# Designing a three-helix face against a Rieske domain

The target is a Rieske domain-containing protein from Actinomycetota, and the binder is a 70-residue minibinder. Rieske domains typically hold an iron-sulfur cluster through two cysteines and two histidines. Every structure and binding outcome described here was computed by a predictive model; none was measured in the laboratory.

Target sequence: MTGVRACVLSDLADGAALRVEIDGRPVALVRLGDRVHAIDDTCSHADVSLAEGDVDVDECALECWKHGSLFDLETGEALTLPAIKPVAVHAVSLEADEVFVTLAGSATSTEGPGACWEGIA

Starting binder sequence: SRRIRRYAYELAYYIYIQMEDETEELLNNPSLMERGFYNTSKQYLKKRGINLSPEALGREAKRYFLAFLQ

Predicted structure:
């Protein structure tokens, strides 16, 4: 088993964001279908929670509520101004109905990023 | 057009007042500035349902932003 147990998948609604704490670090989880993304929860421009913002499914991004900057869920890149610095992207694995997170820089992930959205057509 | 200039001025000013610490990094990275104004203009237009070119708005907003830095 890789990573820290973050939540039960059923507690994270499709299209929703959830703030969790992984080894003392706040992480924003975003569910898009059967795919879960994990990025740092702290906006790089303002010190506020990204999980409290809006999920933009079309852009595969999470919008900071304070100044409206979008952060790419796959790369962590700040897509829109005023933010310009990225946030870290963390590895996610799903085991049965549970979500596990491996913080960037802890264990080596050999899995590339998957599609932004994954689900039943 | 006058609509583009109005929206561009609004957008550029909003960015200008928010970007004190980030300004120098943008000035030193033209491609980052270009992508940032484009994406931000696209977001601005989408949220407001405005049918204008994100490229045109971004170009004008960048021009006003640089003028504010003067």
């Amino acid at each position: 088993m890789t990573g820290v147990r973050a939540c039960v998948l059923s507690d994270l609604a499709d299209g929703a964001a959830l703030r969790v704490e992984i080894d003392g670090r706040p992480v924003a989880l975003v569910r898009l279908g059967d795919r879960v993304h994990a990025i740092d929860d702290t906006c790089s421009h303002a010190d506020v929670s990204l999980a409290e913002g809006d999920v933009d499914v079309d852009e595969c991004a999470l919008e900071c509520w304070k100044h409206g900057s979008l952060f790419d869920l796959e790369t962590g890149e700040a897509l829109t101004l005023p933010a310009i610095k990225p946030v870290a992207v963390h590895a996610v694995s799903l085991e049965a109905d549970e979500v596990f997170v491996t913080l960037a820089g802890s264990a080596t992930s050999t899995e590339g990023p998957g599609a932004c959205w994954e689900g039943i057509a | 057009s006058r609509r583009i200039r109005r929206y561009a001025y609004e957008l550029a000013y909003y960015i200008y007042i928010q970007m004190e610490d980030e300004t120098e990094e943008l000035l030193n990275n033209p491609s980052l500035m270009e992508r940032g104004f484009y994406n931000t203009s696209k977001q601005y237009l989408k949220k407001r349902g405005i049918n204008l070119s994100p490229e045109a708005l971004g170009r004008e907003a960048k021009r006003y932003f640089l003028a504010f830095l003067q």

## The site

The binder laid three helices across the target. On helix 1, Tyr14, Ile15, Gln18 and Met19 faced target His45, His67, Leu81 and Pro82. On helix 2, Glu22, Glu25 and Leu26 lay near target Ile84. Helix 3 ran from Phe37, against target Leu81, to Lys42, Lys46 and Lys47, which paired with the acidic target residues Asp56, Asp58, Glu59 and Glu63. The site is therefore part greasy and part negatively charged. Each candidate below was compared with the baseline, the best design up to that point.

## The acidic patch and the Leu79 strand edge

The first candidate carried E25R and K42L. In the baseline, Glu25 packed against target Ile84, and Lys42 formed a salt bridge with target Glu59. The candidate was predicted to bind more weakly, so the baseline stood. Arg25 lay against target Ile84 and Lys85, while Leu42 found no lasting contact. A likely reason is charge: leucine cannot pair with Glu59, and Arg25 sat beside a lysine of like charge. The two effects were not separated.

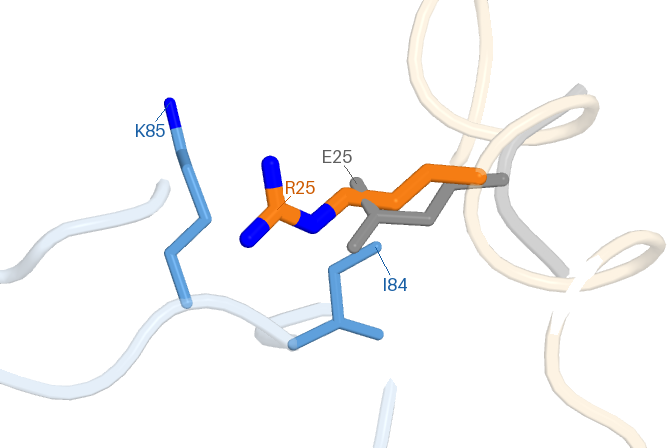
Binder mutation E25R near target Ile84 and Lys85, with the old side chain in gray, the new one in orange and target residues in blue. Only one of the repeated predictions is pictured each time, with dashes for its possible hydrogen bonds; the discussion ignores those that don't recur across predictions.

Next came N39V with Q43R. The Asn39 side chain had hydrogen-bonded to the backbone of target Leu79; that of Gln43 had bonded to the backbone of target Gly68 and packed on Leu70 and Thr80. This candidate scored far below the baseline, which was kept. Val39 packed on target Leu79 and Thr80, and Arg43 gained salt bridges to Asp56 and Glu63, but binder Lys46 lost its own bridge to Asp56. Perhaps two positive side chains competed for one acid, though that hardly accounts for so large a drop.

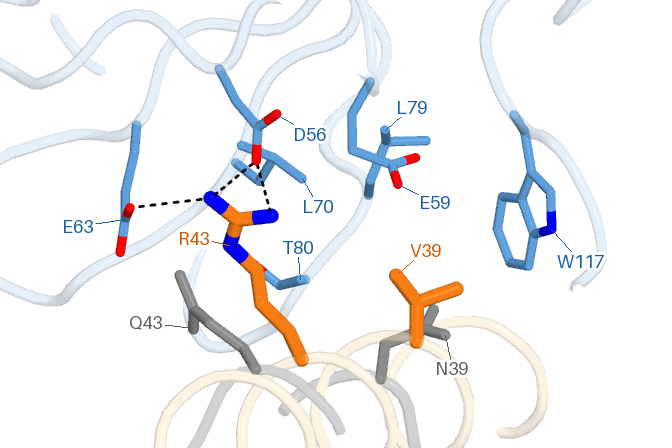
Binder mutations N39V and Q43R near target Asp56, Glu59, Glu63, Leu70, Leu79, Thr80 and Trp117.

I15V was tried alone on helix 1, where Ile15 packed against target Leu81. Predicted binding was about the same, and the baseline was unchanged. Val15 still covered Leu81, which suggests that a slightly smaller nonpolar side chain suffices here.

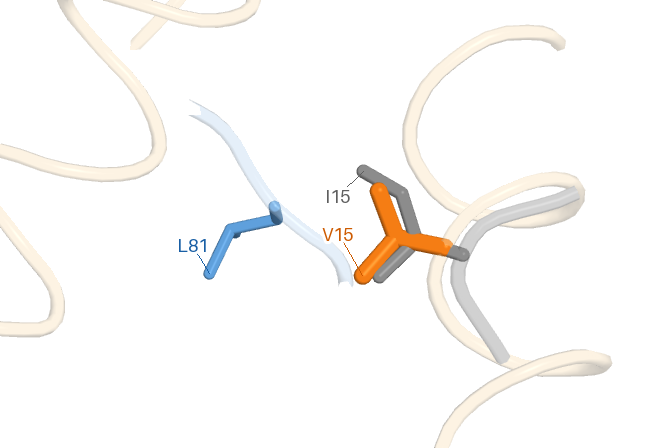
Binder mutation I15V against target Leu81.

The following candidate paired N39M with K42R, replacing the hydrogen bond to the Leu79 backbone and the lysine bridge to target Glu59. It was predicted to bind more tightly than the baseline, and both mutations were carried forward. Met39 packed on target Leu79, and Arg42 kept the salt bridge with Glu59. The gain plausibly reflects a larger nonpolar surface on Leu79 with the positive charge preserved, but the pair was not tested apart.

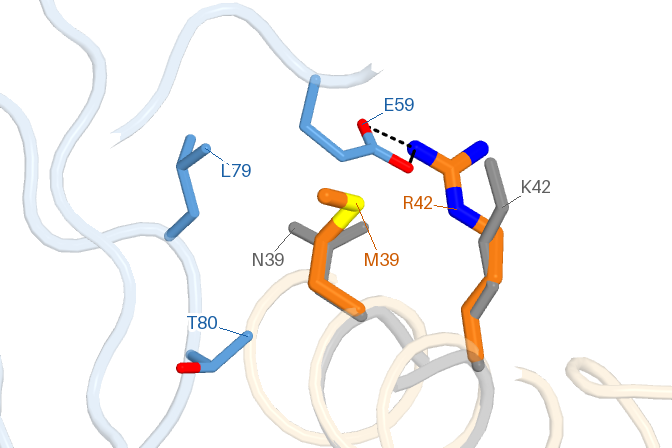
Binder mutations N39M and K42R near target Glu59, Leu79 and Thr80.

## Helices 1 and 2 across His67, Leu81 and Ile84

In the new baseline, Glu25 packed on target Ile84 and also paired with Lys85, while Leu26 packed on Leu81. A candidate with E25Q and L26M changed both. It scored level with the baseline and was not adopted. Gln25 kept the Ile84 contact without the salt bridge, and Met26 still covered Leu81. The surviving nonpolar contacts may explain the even result.

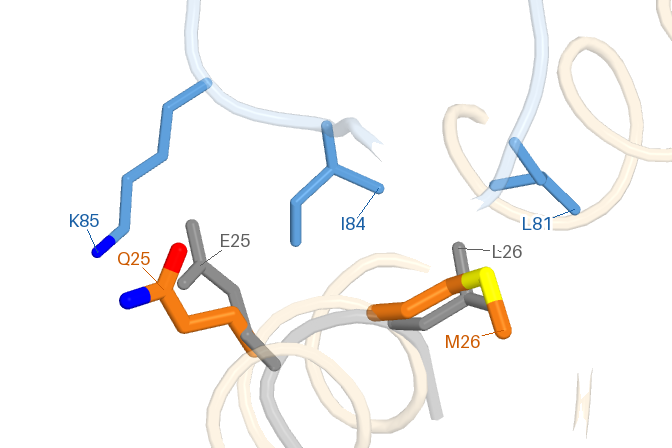
Binder mutations E25Q and L26M near target Leu81, Ile84 and Lys85.

Q18N was a single change at a busy position. The backbone of Gln18 hydrogen-bonded to target His45, its side chain bonded to His67, and it packed on His67 and Pro82. The shorter residue was predicted to bind more tightly, and Asn18 joined the baseline. Yet Asn18 made the same set of contacts, so they do not explain the gain.

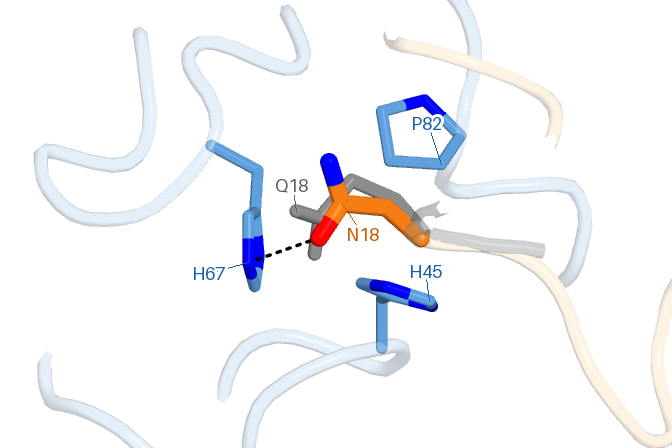
Binder mutation Q18N near target His45, His67 and Pro82.

The reverse change, N18Q, was then combined with K47E, at a lysine that bridged target Glu63. Predicted binding was far weaker, and the baseline held. Gln18 again reproduced the contacts of Asn18, whereas Glu47 placed a negative charge close to Glu63. Repulsion between like charges is the likelier source of most of the loss, although returning to glutamine may have contributed.

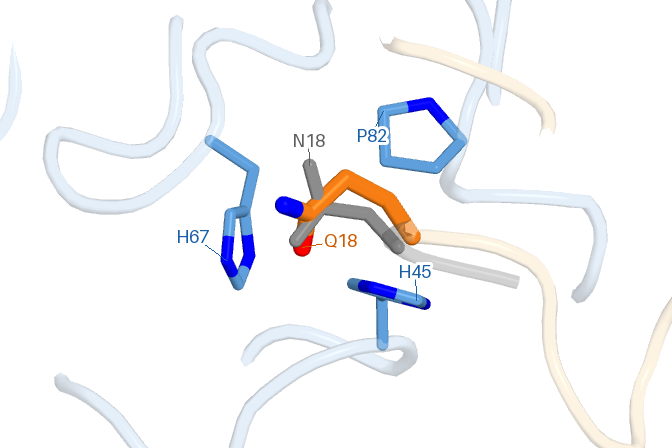
Binder mutation N18Q near target His45, His67 and Pro82.

E25F and F37Y altered two more positions: Glu25, on target Ile84 and Lys85, and Phe37, packed on target Leu81. The candidate scored below the baseline and was set aside. Phe25 still packed on Ile84 but lost the bridge to Lys85, which binder Glu22 took up instead; Tyr37 stayed on Leu81. Tyrosine's polar hydroxyl may suit this greasy contact less well, but the contacts do not settle which mutation cost more.

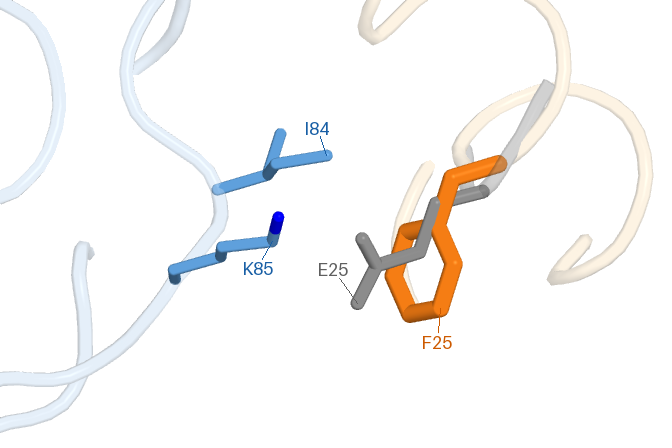
Binder mutation E25F near target Ile84 and Lys85.

## The start of helix 3 and the His67 contact

Gly36, at the start of helix 3, only grazed target Leu79 and Leu81. G36A gave it a small side chain. Predicted binding was about the same, and glycine stayed. Ala36 packed on Leu81, but binder Leu32 lost its contact with Ile84 and binder Arg35 its hydrogen bond to the Ala78 backbone. The gain and losses may have offset each other.

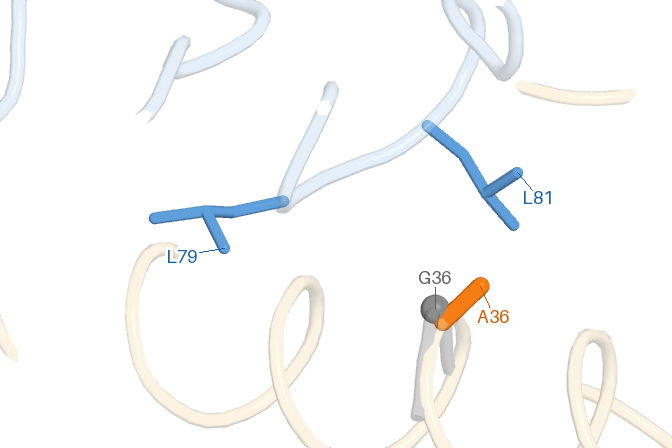
Binder mutation G36A near target Leu79 and Leu81.

Y14F and E25L were tested together. Tyr14 had hydrogen-bonded through its side chain to the backbone of target His67, and Glu25 had its usual contacts with Ile84 and Lys85. The result was no clear change, so neither mutation was kept. Phe14 packed on His67 instead of bonding to it, and Leu25 held Ile84 without the salt bridge. Nonpolar packing may have made up for the lost polar contacts.

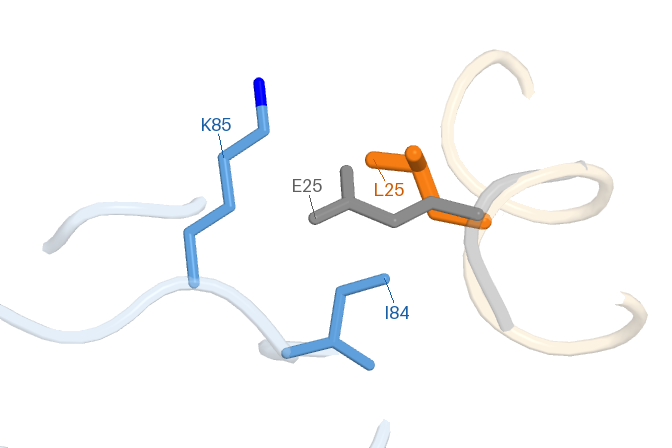
Binder mutation E25L near target Ile84 and Lys85.

## The polar edge at Gly68 and Glu63

I17E changed a residue with no lasting target contact; its partner, Q43H, replaced a side chain that bonded to the Gly68 backbone and packed on target Thr80. The candidate ranked alongside the baseline, which remained in place. Glu17 was also without contact. His43 bonded to target Glu63 and packed on Leu70, a plausible exchange of one set of polar and packing contacts for another.

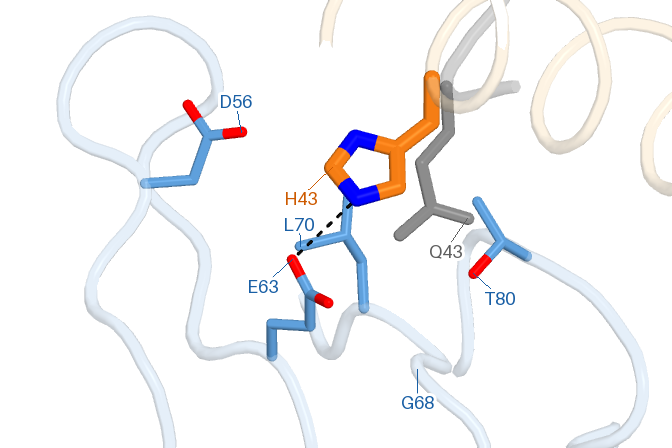
Binder mutation Q43H near target Asp56, Glu63, Gly68, Leu70 and Thr80.

Q43H returned with K46R, at a lysine bridging target Asp56 and Asp58. Again the prediction showed no real difference, and the baseline was retained. His43 bonded to Glu63 and packed on Leu70 and Thr80, while Arg46 paired with Asp58 and Glu59. Retaining a positive charge at position 46 may be what kept the candidate level.

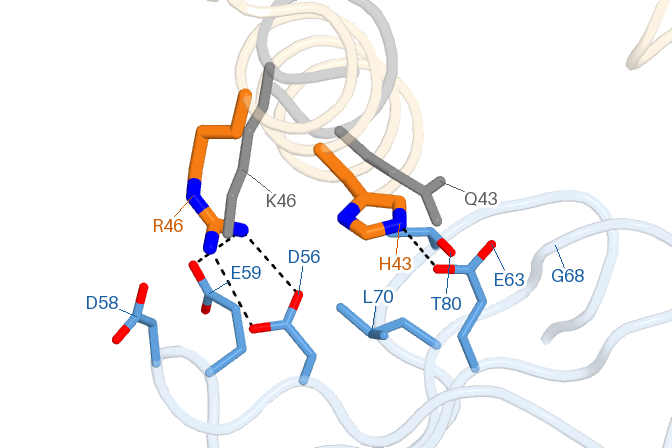
Binder mutations Q43H and K46R near target Asp56, Asp58, Glu59, Glu63, Gly68, Leu70 and Thr80.

## Pro82 and its charged neighbors

M19Y replaced a methionine packed on target Pro82, alongside E25Q, which removed the charge facing Lys85. This candidate was predicted to bind far more weakly, and the baseline survived. Tyr19 made no lasting contact; Gln25 still packed on Ile84. Since E25Q had been harmless beside L26M, the bulky, rigid tyrosine is the likelier problem.

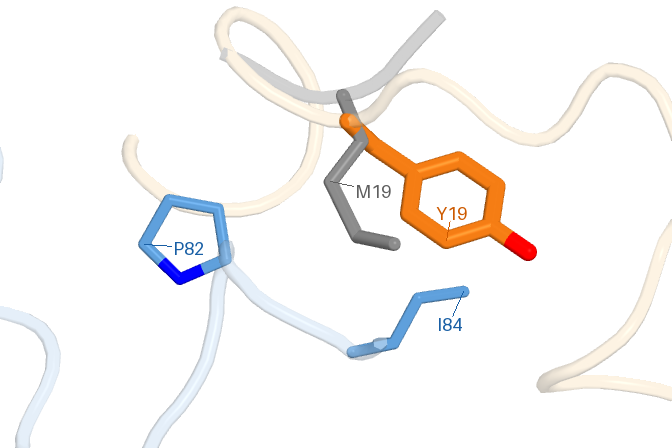
Binder mutation M19Y near target Pro82 and Ile84.

E25D shortened the acid facing target Ile84 and Lys85, and K47I removed the lysine paired with Glu63. The pair scored below the baseline and was dropped. Asp25 only brushed its two neighbors, and Ile47 touched nothing steadily. The uncharged isoleucine could not replace the salt bridge, a probable part of the loss.

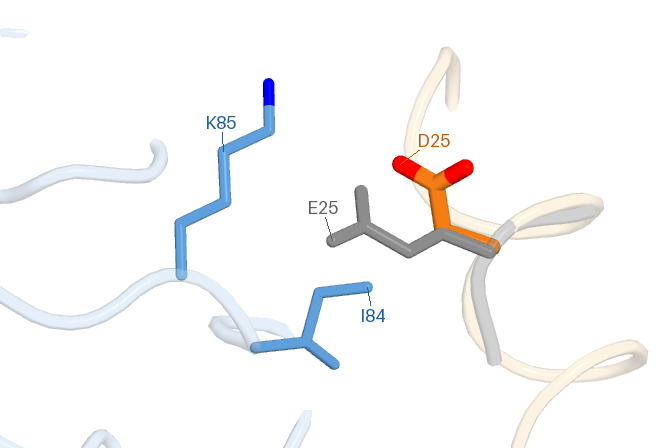
Binder mutation E25D near target Ile84 and Lys85.

N18S and K46Y came next, at the asparagine contacting target His45, His67 and Pro82 and the lysine pairing with Asp56 and Asp58. Predicted binding weakened, leaving the baseline as it was. Ser18 kept its backbone bond to His45 and its packing on Pro82 but lost His67; Tyr46 merely skimmed Asp58. Serine's small size and tyrosine's lack of charge both fit the decline.

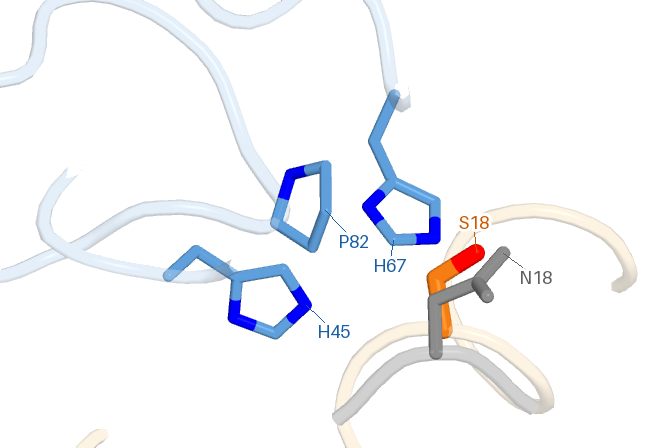
Binder mutation N18S near target His45, His67 and Pro82.

## The greasy pocket around Leu81 and Ile84

E22V replaced a glutamate that bonded to target His45 and packed on Ile84, and G36Q gave the lightly touching glycine a long polar side chain. The candidate scored above the baseline, and both mutations were carried forward. Val22 kept Ile84. Gln36 bonded to the backbone of target Ala78 and Ala83 and packed on Leu81 and Ile84. These added contacts are a reasonable explanation, though the share owed to Val22 is unknown.

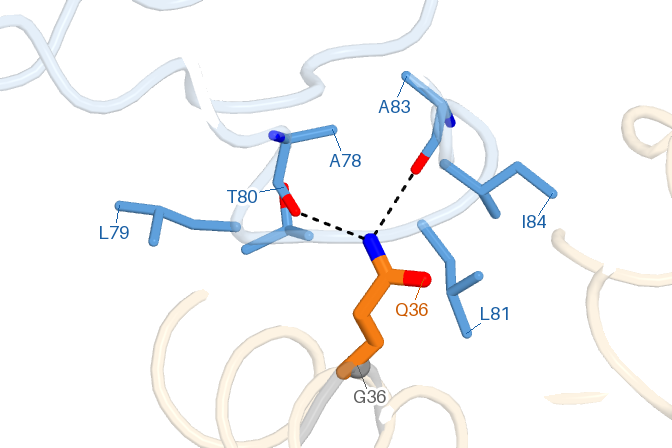
Binder mutation G36Q near target Ala78, Leu79, Thr80, Leu81, Ala83 and Ile84.

M19A trimmed the methionine that now packed on target Leu81 and Pro82; L57A altered a helix 4 residue without lasting target contact. Predicted binding was weaker, and the baseline stood. Ala19 kept Pro82 but lost Leu81, consistent with its smaller surface. An indirect effect of L57A cannot be excluded.

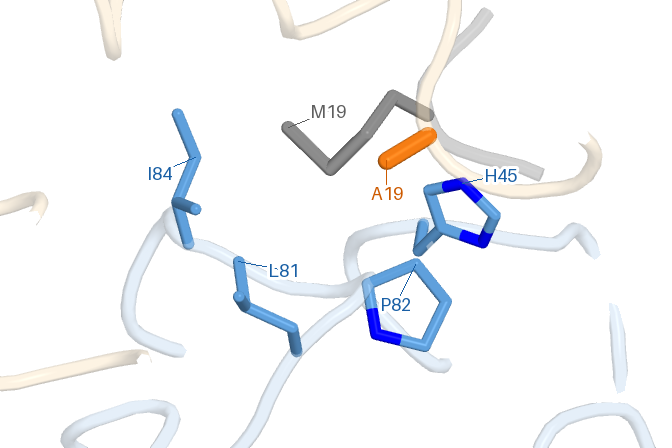
Binder mutation M19A near target His45, Leu81, Pro82 and Ile84.

Y14F and Q43H were then combined. Tyr14 bonded to the His67 backbone; Gln43 bonded to the Gly68 backbone and to Thr80, packing on Leu70 and Thr80. The pair scored below the baseline and was not kept. Phe14 packed on His67, and His43 bonded to Glu63, but binder Gln36 lost its contacts with Ala83 and Ile84. Losing several polar contacts at once may explain why changes tolerated in other pairings failed here.

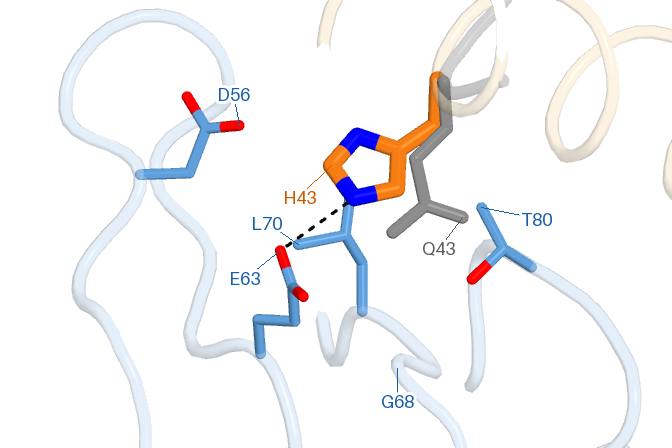
Binder mutation Q43H near target Asp56, Glu63, Gly68, Leu70 and Thr80.

## The complete complex

The best design overall was therefore the baseline carrying Q18N, E22V, G36Q, N39M and K42R. It was predicted to bind far more tightly than the starting design.

Final binder sequence: SRRIRRYAYELAYYIYINMEDVTEELLNNPSLMERQFYMTSRQYLKKRGINLSPEALGREAKRYFLAFLQ

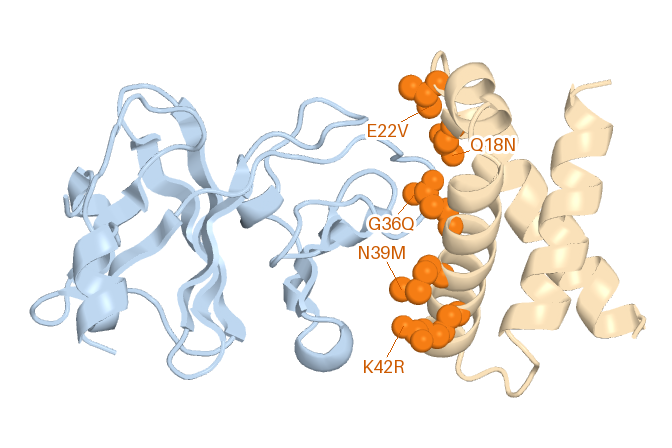
The whole final complex, with the target in pale blue, the binder in pale orange and the side chains that differ from the start as orange spheres.

## What this target wants from a binder

The predictions favor a nonpolar center flanked by positive charge. Against target Leu81 and Pro82, position 19 favors methionine: alanine and tyrosine both appeared in weaker candidates, each with a second mutation. Position 15 accepts isoleucine or valine. Phenylalanine at 37 and methionine at 39 suit the greasy strip, though their effects were never isolated.

Facing the target's acids, positions 42, 46 and 47 favor lysine or arginine where tested. Uncharged replacements occurred only in weaker candidates, and a glutamate at 47 accompanied a severe loss. More positive charge is not automatically better, as the candidate with Arg43 showed.

Polar side chains earn their place where they meet exposed backbone or histidine. Asparagine at 18 has the clearest support, having been tested alone; glutamine at 36 looks favorable, but arrived with Val22. Gln43 is a sound choice, with histidine tolerated in some pairings.

Position 25 is more forgiving: glutamine and leucine each appeared in a candidate that held level, so its salt bridge to Lys85 seems dispensable. The main things to avoid are negative charge near Glu63, lost nonpolar surface at Leu81, and several polar contacts given up together.